Engineer: The target is a DUF1883 domain-containing protein from Pseudomonadota: MKFLHTREHLEEGDVVVVQCSHQCNVRLTTDTNFSRFKQGGRHEYFGGFYKMLPARIAAPSTGYWNITIDIGGGSATITHSINIIRNS

The starting design is a 92-residue minibinder: EEEEEKELNALINKLVEIRKKYGKDISGFDEEMKKAIKKMAKKFLKAYKKAKSKKELKKVVEKFYPFLSGVVNGNLSTEELADILWEDKKSQ

Predicted complex (target, then binder):
């Protein structure tokens, strides 16, 4: 399945803002769960499907988070942006 | 306290149940994920308990929506989620 990925250090409460050309899944995963995802296994994630865009997801804790975006395996070309609102 | 921890766990479990019931294409929510959200969930619990009306709860849900949507999925609007949480709060 096609997906877009970036790994970011986030502080608790930083807001990940995702713009996307399509309604999409936006997921935050720990390194462990991202590895499971890449291996084609079951994985747990924060987030999911967002029917309203931009998607806004707060980092639940301080640490490295893997941000992934997908549209569920379709062949459509998607455009996107990711911005992080830091709560310093 | 032990009582505060019980309330926190009950809130987290409620959110996970909402995730399961209203989420689209949702995996489970394991103990690792529950641990990861504890600090933010505690902050939400504090504001949630202070809300004395549906209107006040809507404001709390709007404030915390980036966090709440992460737990329950973005398939629920702030109004839908607030309605669900208000009905649960009234039953307590």
């Amino acid at each position: 399945m096609k997906f877009l990925h970036t790994r970011e250090h986030l502080e608790e409460g930083d807001v990940v803002v995702v713009q996307c050309s399509h309604q999409c899944n936006v997921r935050l995963t720990t390194d462990t769960n991202f590895s499971r995802f890449k291996q084609g296994g079951r994985h747990e994630y924060f987030g999911g499907f967002y029917k309203m865009l931009p998607a806004r997801i707060a980092a639940p804790s301080t640490g490295y988070w893997n941000i992934t975006i997908d549209i569920g395996g379709g062949s459509a070309t998607i455009t996107h942006s990711i911005n992080i609102i830091r709560n310093s | 306290e032990e009582e505060e921890e019980k309330e926190l766990n009950a809130l987290i479990n409620k959110l996970v149940e909402i995730r399961k019931k209203y989420g689209k294409d949702i995996s489970g929510f394991d103990e690792e994920m529950k641990k990861a959200i504890k600090k933010m969930a505690k902050k939400f619990l504090k504001a949630y308990k202070k809300a004395k009306s549906k209107k006040e709860l809507k404001k709390v849900v709007e404030k915390f929506y980036p966090f709440l949507s992460g737990v329950v999925n973005g398939n629920l609007s702030t109004e839908e989620l607030a309605d669900i949480l208000w009905e649960d709060k009234k039953s307590q």

How does it sit?

Analyst: Every structure and binding outcome here is computed from a predicted interface, and none is measured. Residues are the binder's unless I mark them as the target's.

The loop after helix 1 follows target H43 to Y45, and R19 hydrogen-bonds to the backbone of target Y45. F29, M33, I37, F67 and V71 gather around target F46. On helix 3, P66 rests against target V15 and R56 to A58, while S69 hydrogen-bonds to target Y50 and R56. G70, G74 and N75 pair backbone to backbone with the target loop from G47 to K51. Salt bridges join K43 to target E12 and E80 to target K51.

Engineer: The start is our incumbent. Is I26G+S27K+Y65M+P66A worth synthesizing for tighter binding?

Analyst: No, it is predicted to bind worse. K27 gives up serine's hydrogen bonds to target H43 and Y45 and brings a positive charge near target R42. G26 loses a faint contact, A66 keeps proline's partners, and position 65 has no steady contact either way. The trial cannot single out a culprit.

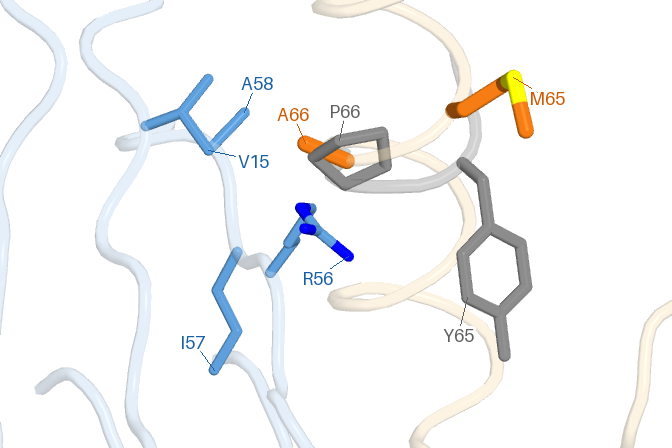
P66A and Y65M near target V15 and R56 to A58, with old side chains gray, new ones orange and target residues blue. Only one of the repeated predictions is pictured each time, with dashes for its possible hydrogen bonds; the discussion ignores those that don't recur across predictions.

Engineer: Is F67D+G70N favourable or unfavourable for binding?

Analyst: Neither; the prediction is neutral. Position 67 leaves target F46 for A58. N70 keeps the backbone bond to target G47, leans on target F46 and hydrogen-bonds to the backbone of target A58. Those gains may offset the lost aromatic packing.

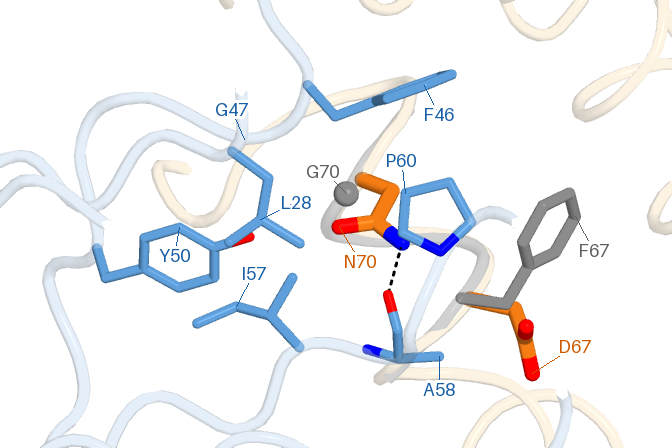
G70N and F67D beside target F46, G47 and A58.

Engineer: Does K24M+I26H+P66V+S69T outperform the incumbent?

Analyst: No, it is predicted to do far worse. The binder shifts: M24 moves from target F49 to Y45, and H26 bonds to target R42 and E44. V66 only grazes target R56, and T69 has no steady contact. Losing the hold of helix 3 plausibly outweighs the new loop contacts.

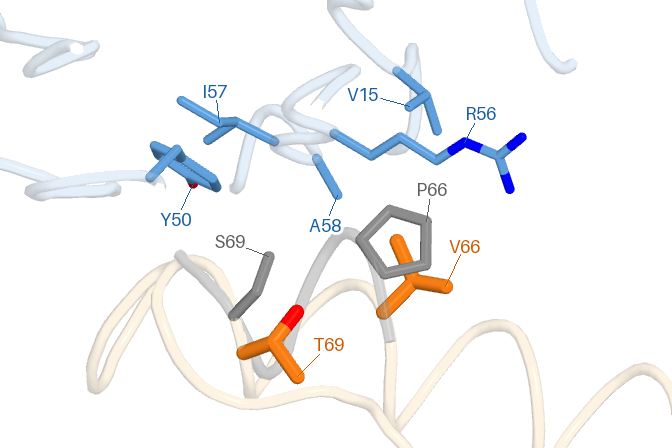
P66V and S69T with target V15, Y50 and R56 to A58.

Engineer: Would D25A+A36K+N73R+S77L be worth making?

Analyst: Probably not; modelled binding is about unchanged. K36 reaches target T30, S61 and W65, R73 bonds to target Y45 and F49, and L77 meets target M52. However, position 25 loses its bond to target Y45, and G74 its bond to target F49, so gains and losses may cancel.

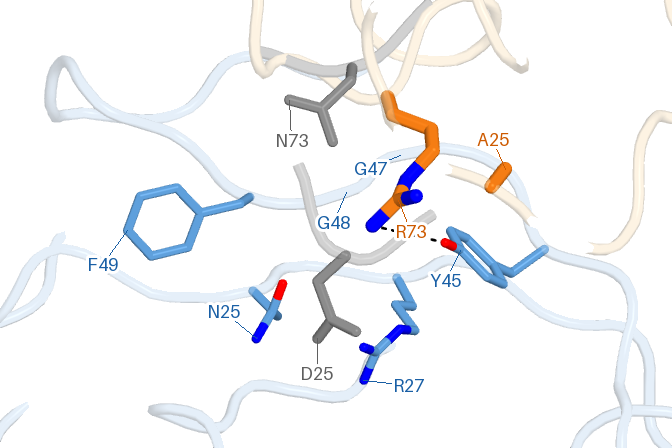
N73R and D25A near target Y45 and G47 to F49.

Engineer: Does E32D help or hurt?

Analyst: Neither, by the prediction. E32 only brushes target N33, and the shorter aspartate has no steady partner, so little seems to be at stake.

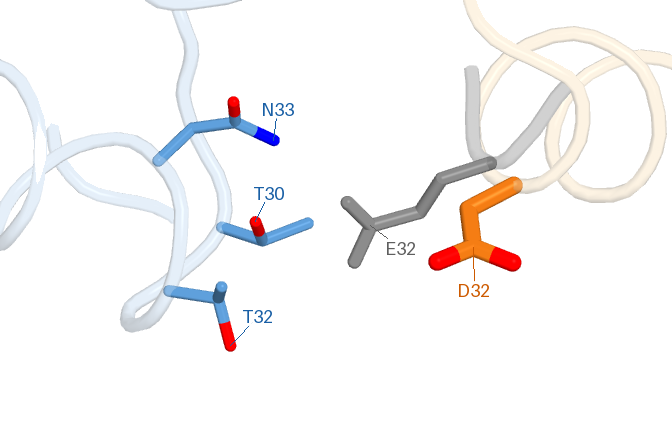
E32D with target T30, T32 and N33.

Engineer: Is it fair to say S27V+G28K+E32H+A36W beats the incumbent?

Analyst: No, predicted binding is on par. W36 reaches target F46 and P60, but F29 leaves target F46. V27 lies against target Y45 without serine's hydrogen bonds, and K28 and H32 make no lasting contact. It looks like an even exchange.

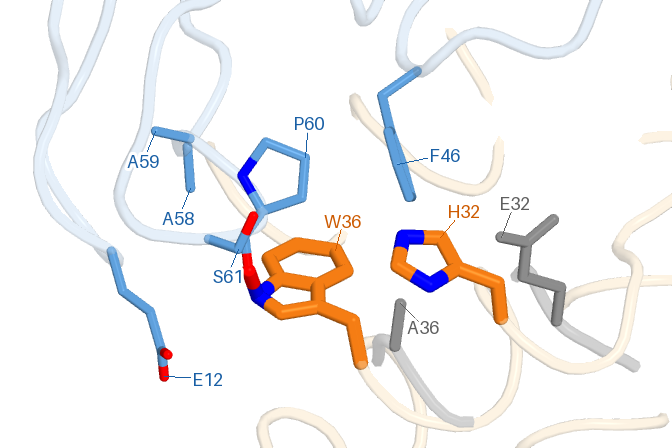
A36W and E32H near target F46, P60 and S61, with the old binder laid onto the new pose.

Engineer: Is S27K alone worth synthesizing?

Analyst: Probably not; binding is expected to stay about the same. Lysine loses the hydrogen bonds to target H43 and Y45 and merely skims both. Those bonds seem dispensable, which suggests the first trial's decline involves its other changes.

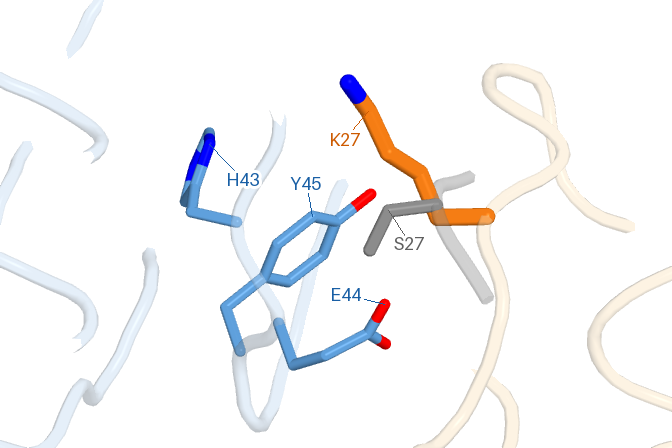
S27K beside target H43, E44 and Y45.

Engineer: How would you call G70Y+G74Y, favourable or unfavourable?

Analyst: Unfavourable, as modelled. Y70 keeps its bond to target G47 and adds packing around target F46 and A58. Y74 meets target Y50 but loses the backbone bonds to target F49 and K51. Glycine allows backbone angles that other residues resist, and that pairing may need them.

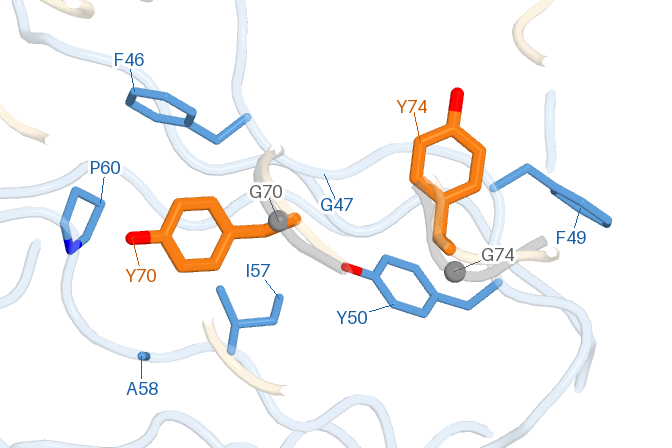
G70Y and G74Y with target F46, G47, F49, Y50 and A58.

Engineer: Does N75L outperform the incumbent?

Analyst: No, the two are level in the prediction. Leucine keeps the backbone bonds to target F49 and K51, which need no particular side-chain group. Its added packing against target F49 brings no evident benefit.

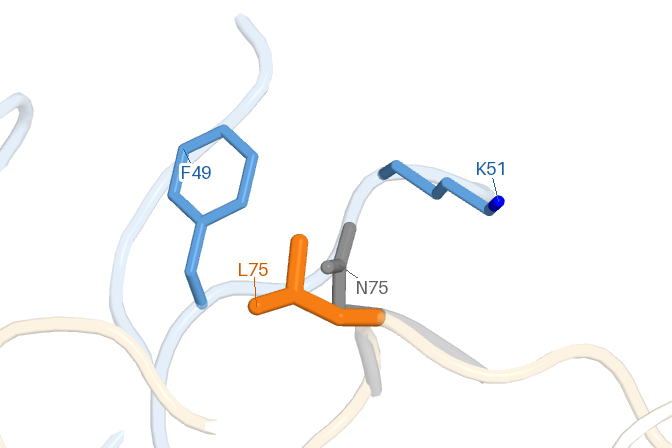
N75L beside target F49 and K51.

Engineer: Should I make G70W+L76Y if I want tighter binding?

Analyst: No, weaker binding is predicted. W70 retains the bond to target G47 and gains target F46, I57 and A58, while position 76 stays marginal. The pose shifts, and M40 leaves target E12. Accommodating the large ring may disturb the fit, though neither change is isolated.

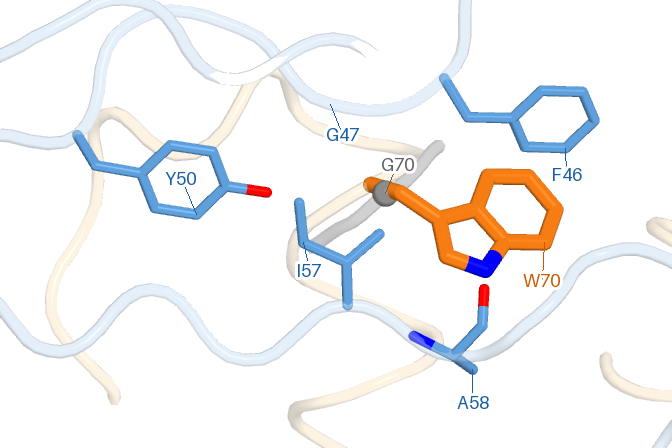
G70W among target F46, G47, Y50, I57 and A58.

Engineer: Is A36L favourable or unfavourable?

Analyst: Favourable in the prediction, and it becomes the incumbent. Alanine on helix 2 hardly reaches target P60 and S61, whereas leucine settles against target F46. S77 also gains target M52. The longer hydrophobic side chain probably helps bury the target's aromatic ring.

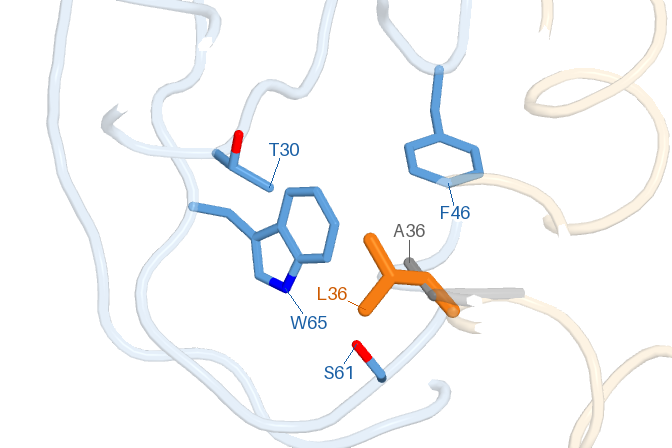
A36L with target T30, F46, S61 and W65.

Engineer: Does S69F+G74W improve on that new incumbent?

Analyst: No, it is predicted to underperform. F69 lacks serine's hydroxyl and loses the hydrogen bonds to target Y50 and R56. W74 and its neighbour N75 both lose their backbone bonds to target F49 and K51. Bulky rings seem to prevent the close approach this stretch needs.

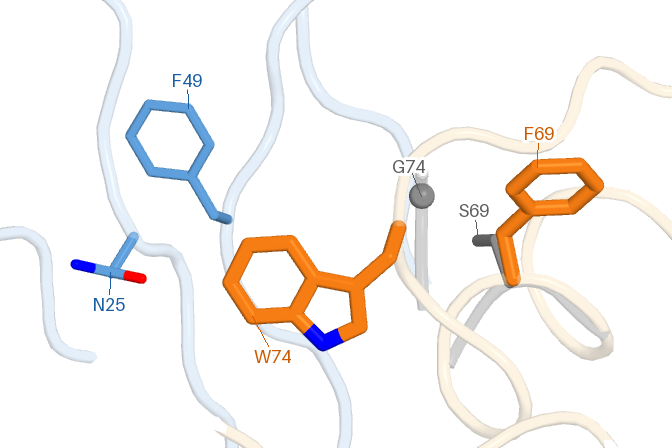
G74W and S69F near target N25 and F49, with the old binder laid onto the new pose.

Engineer: Is R19V worth synthesizing?

Analyst: No, it is expected to bind worse. Arginine reaches from helix 1 to the backbone of target Y45, and valine's side chain has neither the length nor a hydrogen-bond donor. F29 also loses its bond to target E44 and its contact with target F46, so R19 may steady the nearby loop.

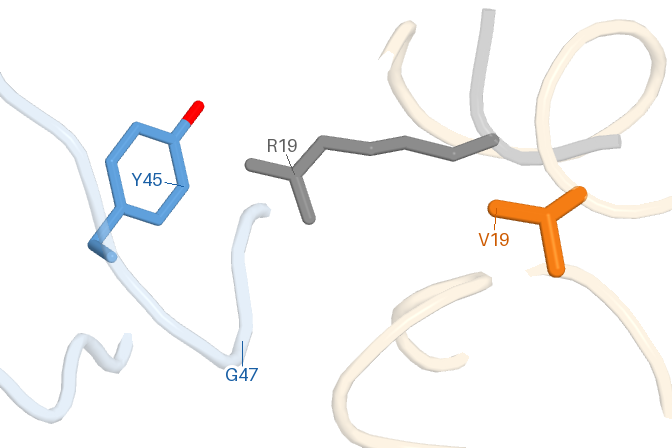
R19V with target Y45 and G47.

Engineer: Does I37T+S69T help or hurt binding?

Analyst: Neither; it is computed to be neutral. T37 loosens isoleucine's contact with target F46 and P60 at no apparent cost. T69 retains a hydroxyl and the bonds to target Y50 and R56, so threonine appears able to stand in for serine here.

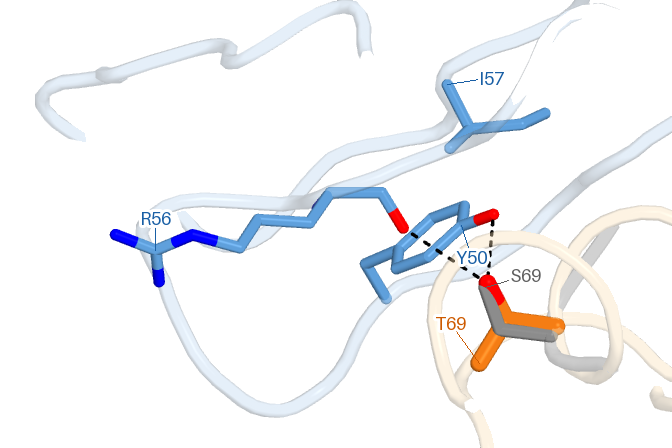
S69T beside target Y50, R56 and I57.

Engineer: Would you say E1S+I37Y outperforms the incumbent?

Analyst: Yes, it is predicted to bind better, and both changes carry forward. Y37 keeps the packing against target F46 and P60, adds target A58 and hydrogen-bonds to that residue's backbone. Position 1 has no steady contact before or after, so the visible gain is at 37, but the trial does not separate their effects.

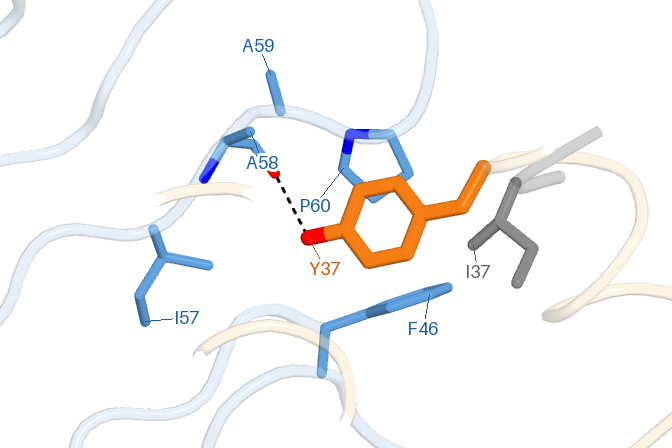
I37Y with target F46 and I57 to P60.

Engineer: Is I26T+M33F+E62K+S69T worth making?

Analyst: No, modelled binding is worse. F33 and T69 keep their predecessors' partners, while T26 and K62 shed only faint contacts. Elsewhere, F29 and L36 both come off target F46. A rigid ring replacing flexible methionine might crowd them, although any of these changes could contribute.

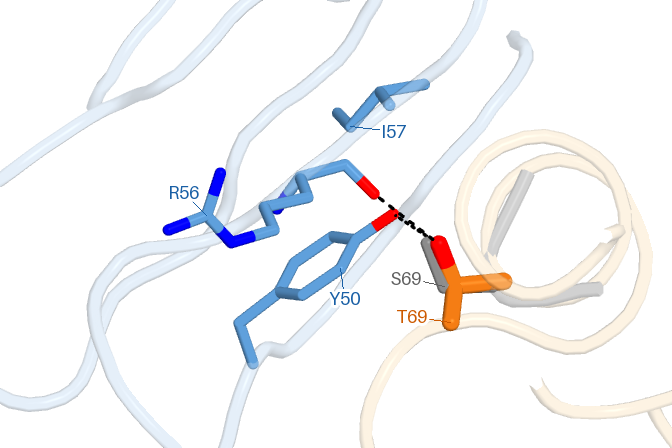
S69T near target Y50, R56 and I57.

Engineer: Is I26P+Y37I+K43T+N73G favourable or unfavourable?

Analyst: It is predicted to be favourable and takes over as incumbent. The changed residues' contacts do not explain why. I37 gives up tyrosine's bond to target A58, G73 loses packing against target G47 and G48, P26 only brushes target Y45, and position 43 has no steady partner either way. However, F29 and D30 gain backbone bonds to target E44. Proline's stiffness and glycine's freedom may help their loops settle.

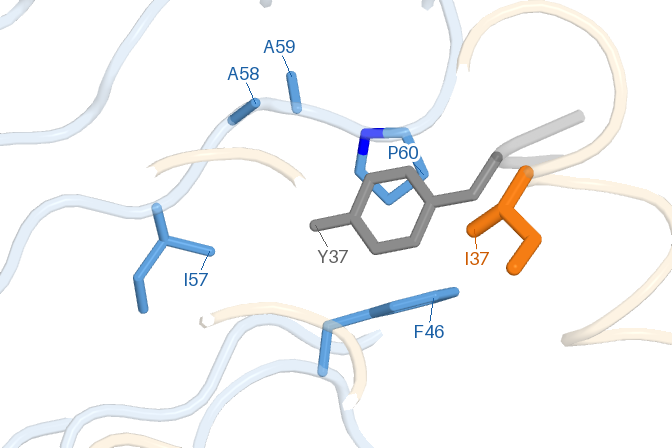
Y37I with target F46 and I57 to P60.

Engineer: Does F29H+G74F beat that design?

Analyst: No, it falls far behind in the prediction. The more polar H29 loses target F46 and the backbone bond to target E44. F74 loses the backbone bonds to target F49 and K51, as tyrosine and tryptophan do there. Weakening separate parts of the interface together may explain the size of the drop.

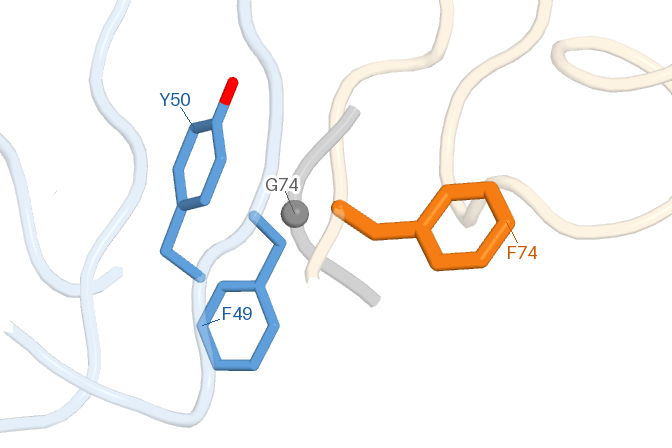
G74F beside target F49 and Y50.

Engineer: Would F29K+K39N+S69V+S77M be worth synthesizing?

Analyst: No, far weaker binding is predicted. K29 keeps its backbone bond but leaves target F46, as does L36. V69 still touches target Y50 but, lacking a hydroxyl, has none of serine's hydrogen bonds. N39 bonds to target E12, and M77 stays on target M52. The losses at 29 and 69 are plausible causes, though neither is tested alone.

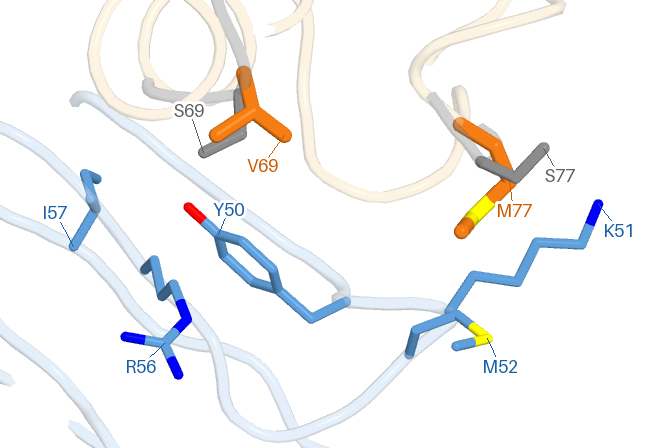
S69V and S77M with target Y50, K51, M52 and R56.

Engineer: Which design is best overall?

Analyst: The incumbent carrying E1S+I26P+A36L+K43T+N73G, with position 37 back at isoleucine. It is predicted to bind far better than the start, and its modelled interface is confident.

Its sequence is: SEEEEKELNALINKLVEIRKKYGKDPSGFDEEMKKLIKKMAKTFLKAYKKAKSKKELKKVVEKFYPFLSGVVGGNLSTEELADILWEDKKSQ

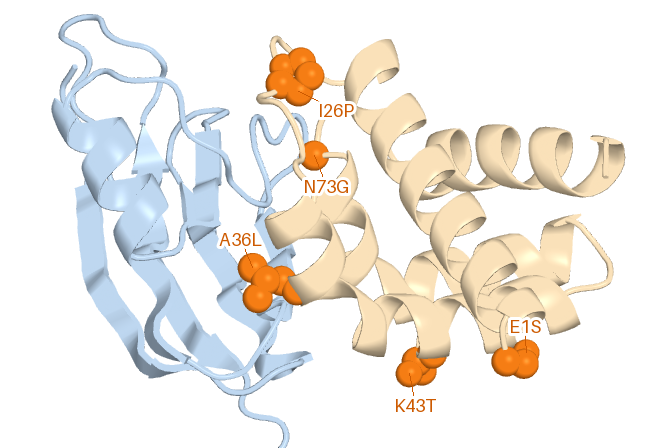
The final complex, with the target pale blue, the binder pale orange and side chains that differ from the start as orange spheres.

Engineer: What does this target want from a binder?

Analyst: The predictions favour hydrophobic cover for target F46, supplied by F29, M33, L36 and I37. Leucine at 36 is the only improvement shown in isolation, and position 37 accepts several side chains. They also favour a long hydrogen-bond donor at 19, proline at 66 against the target strand around A58, and a small hydroxyl side chain at 69 for target Y50 and R56. Glycines at 70 and 74 suit the close backbone pairing with target G47, F49 and K51.

Positions 27, 32 and 75 tolerate the substitutions tried. The predictions argue against aromatic rings at 69, 70 or 74, polar replacements for F29, and valine at 19, though most of that evidence comes from combined changes. Extra packing looks most useful when it leaves the backbone pairing and the cluster around target F46 intact.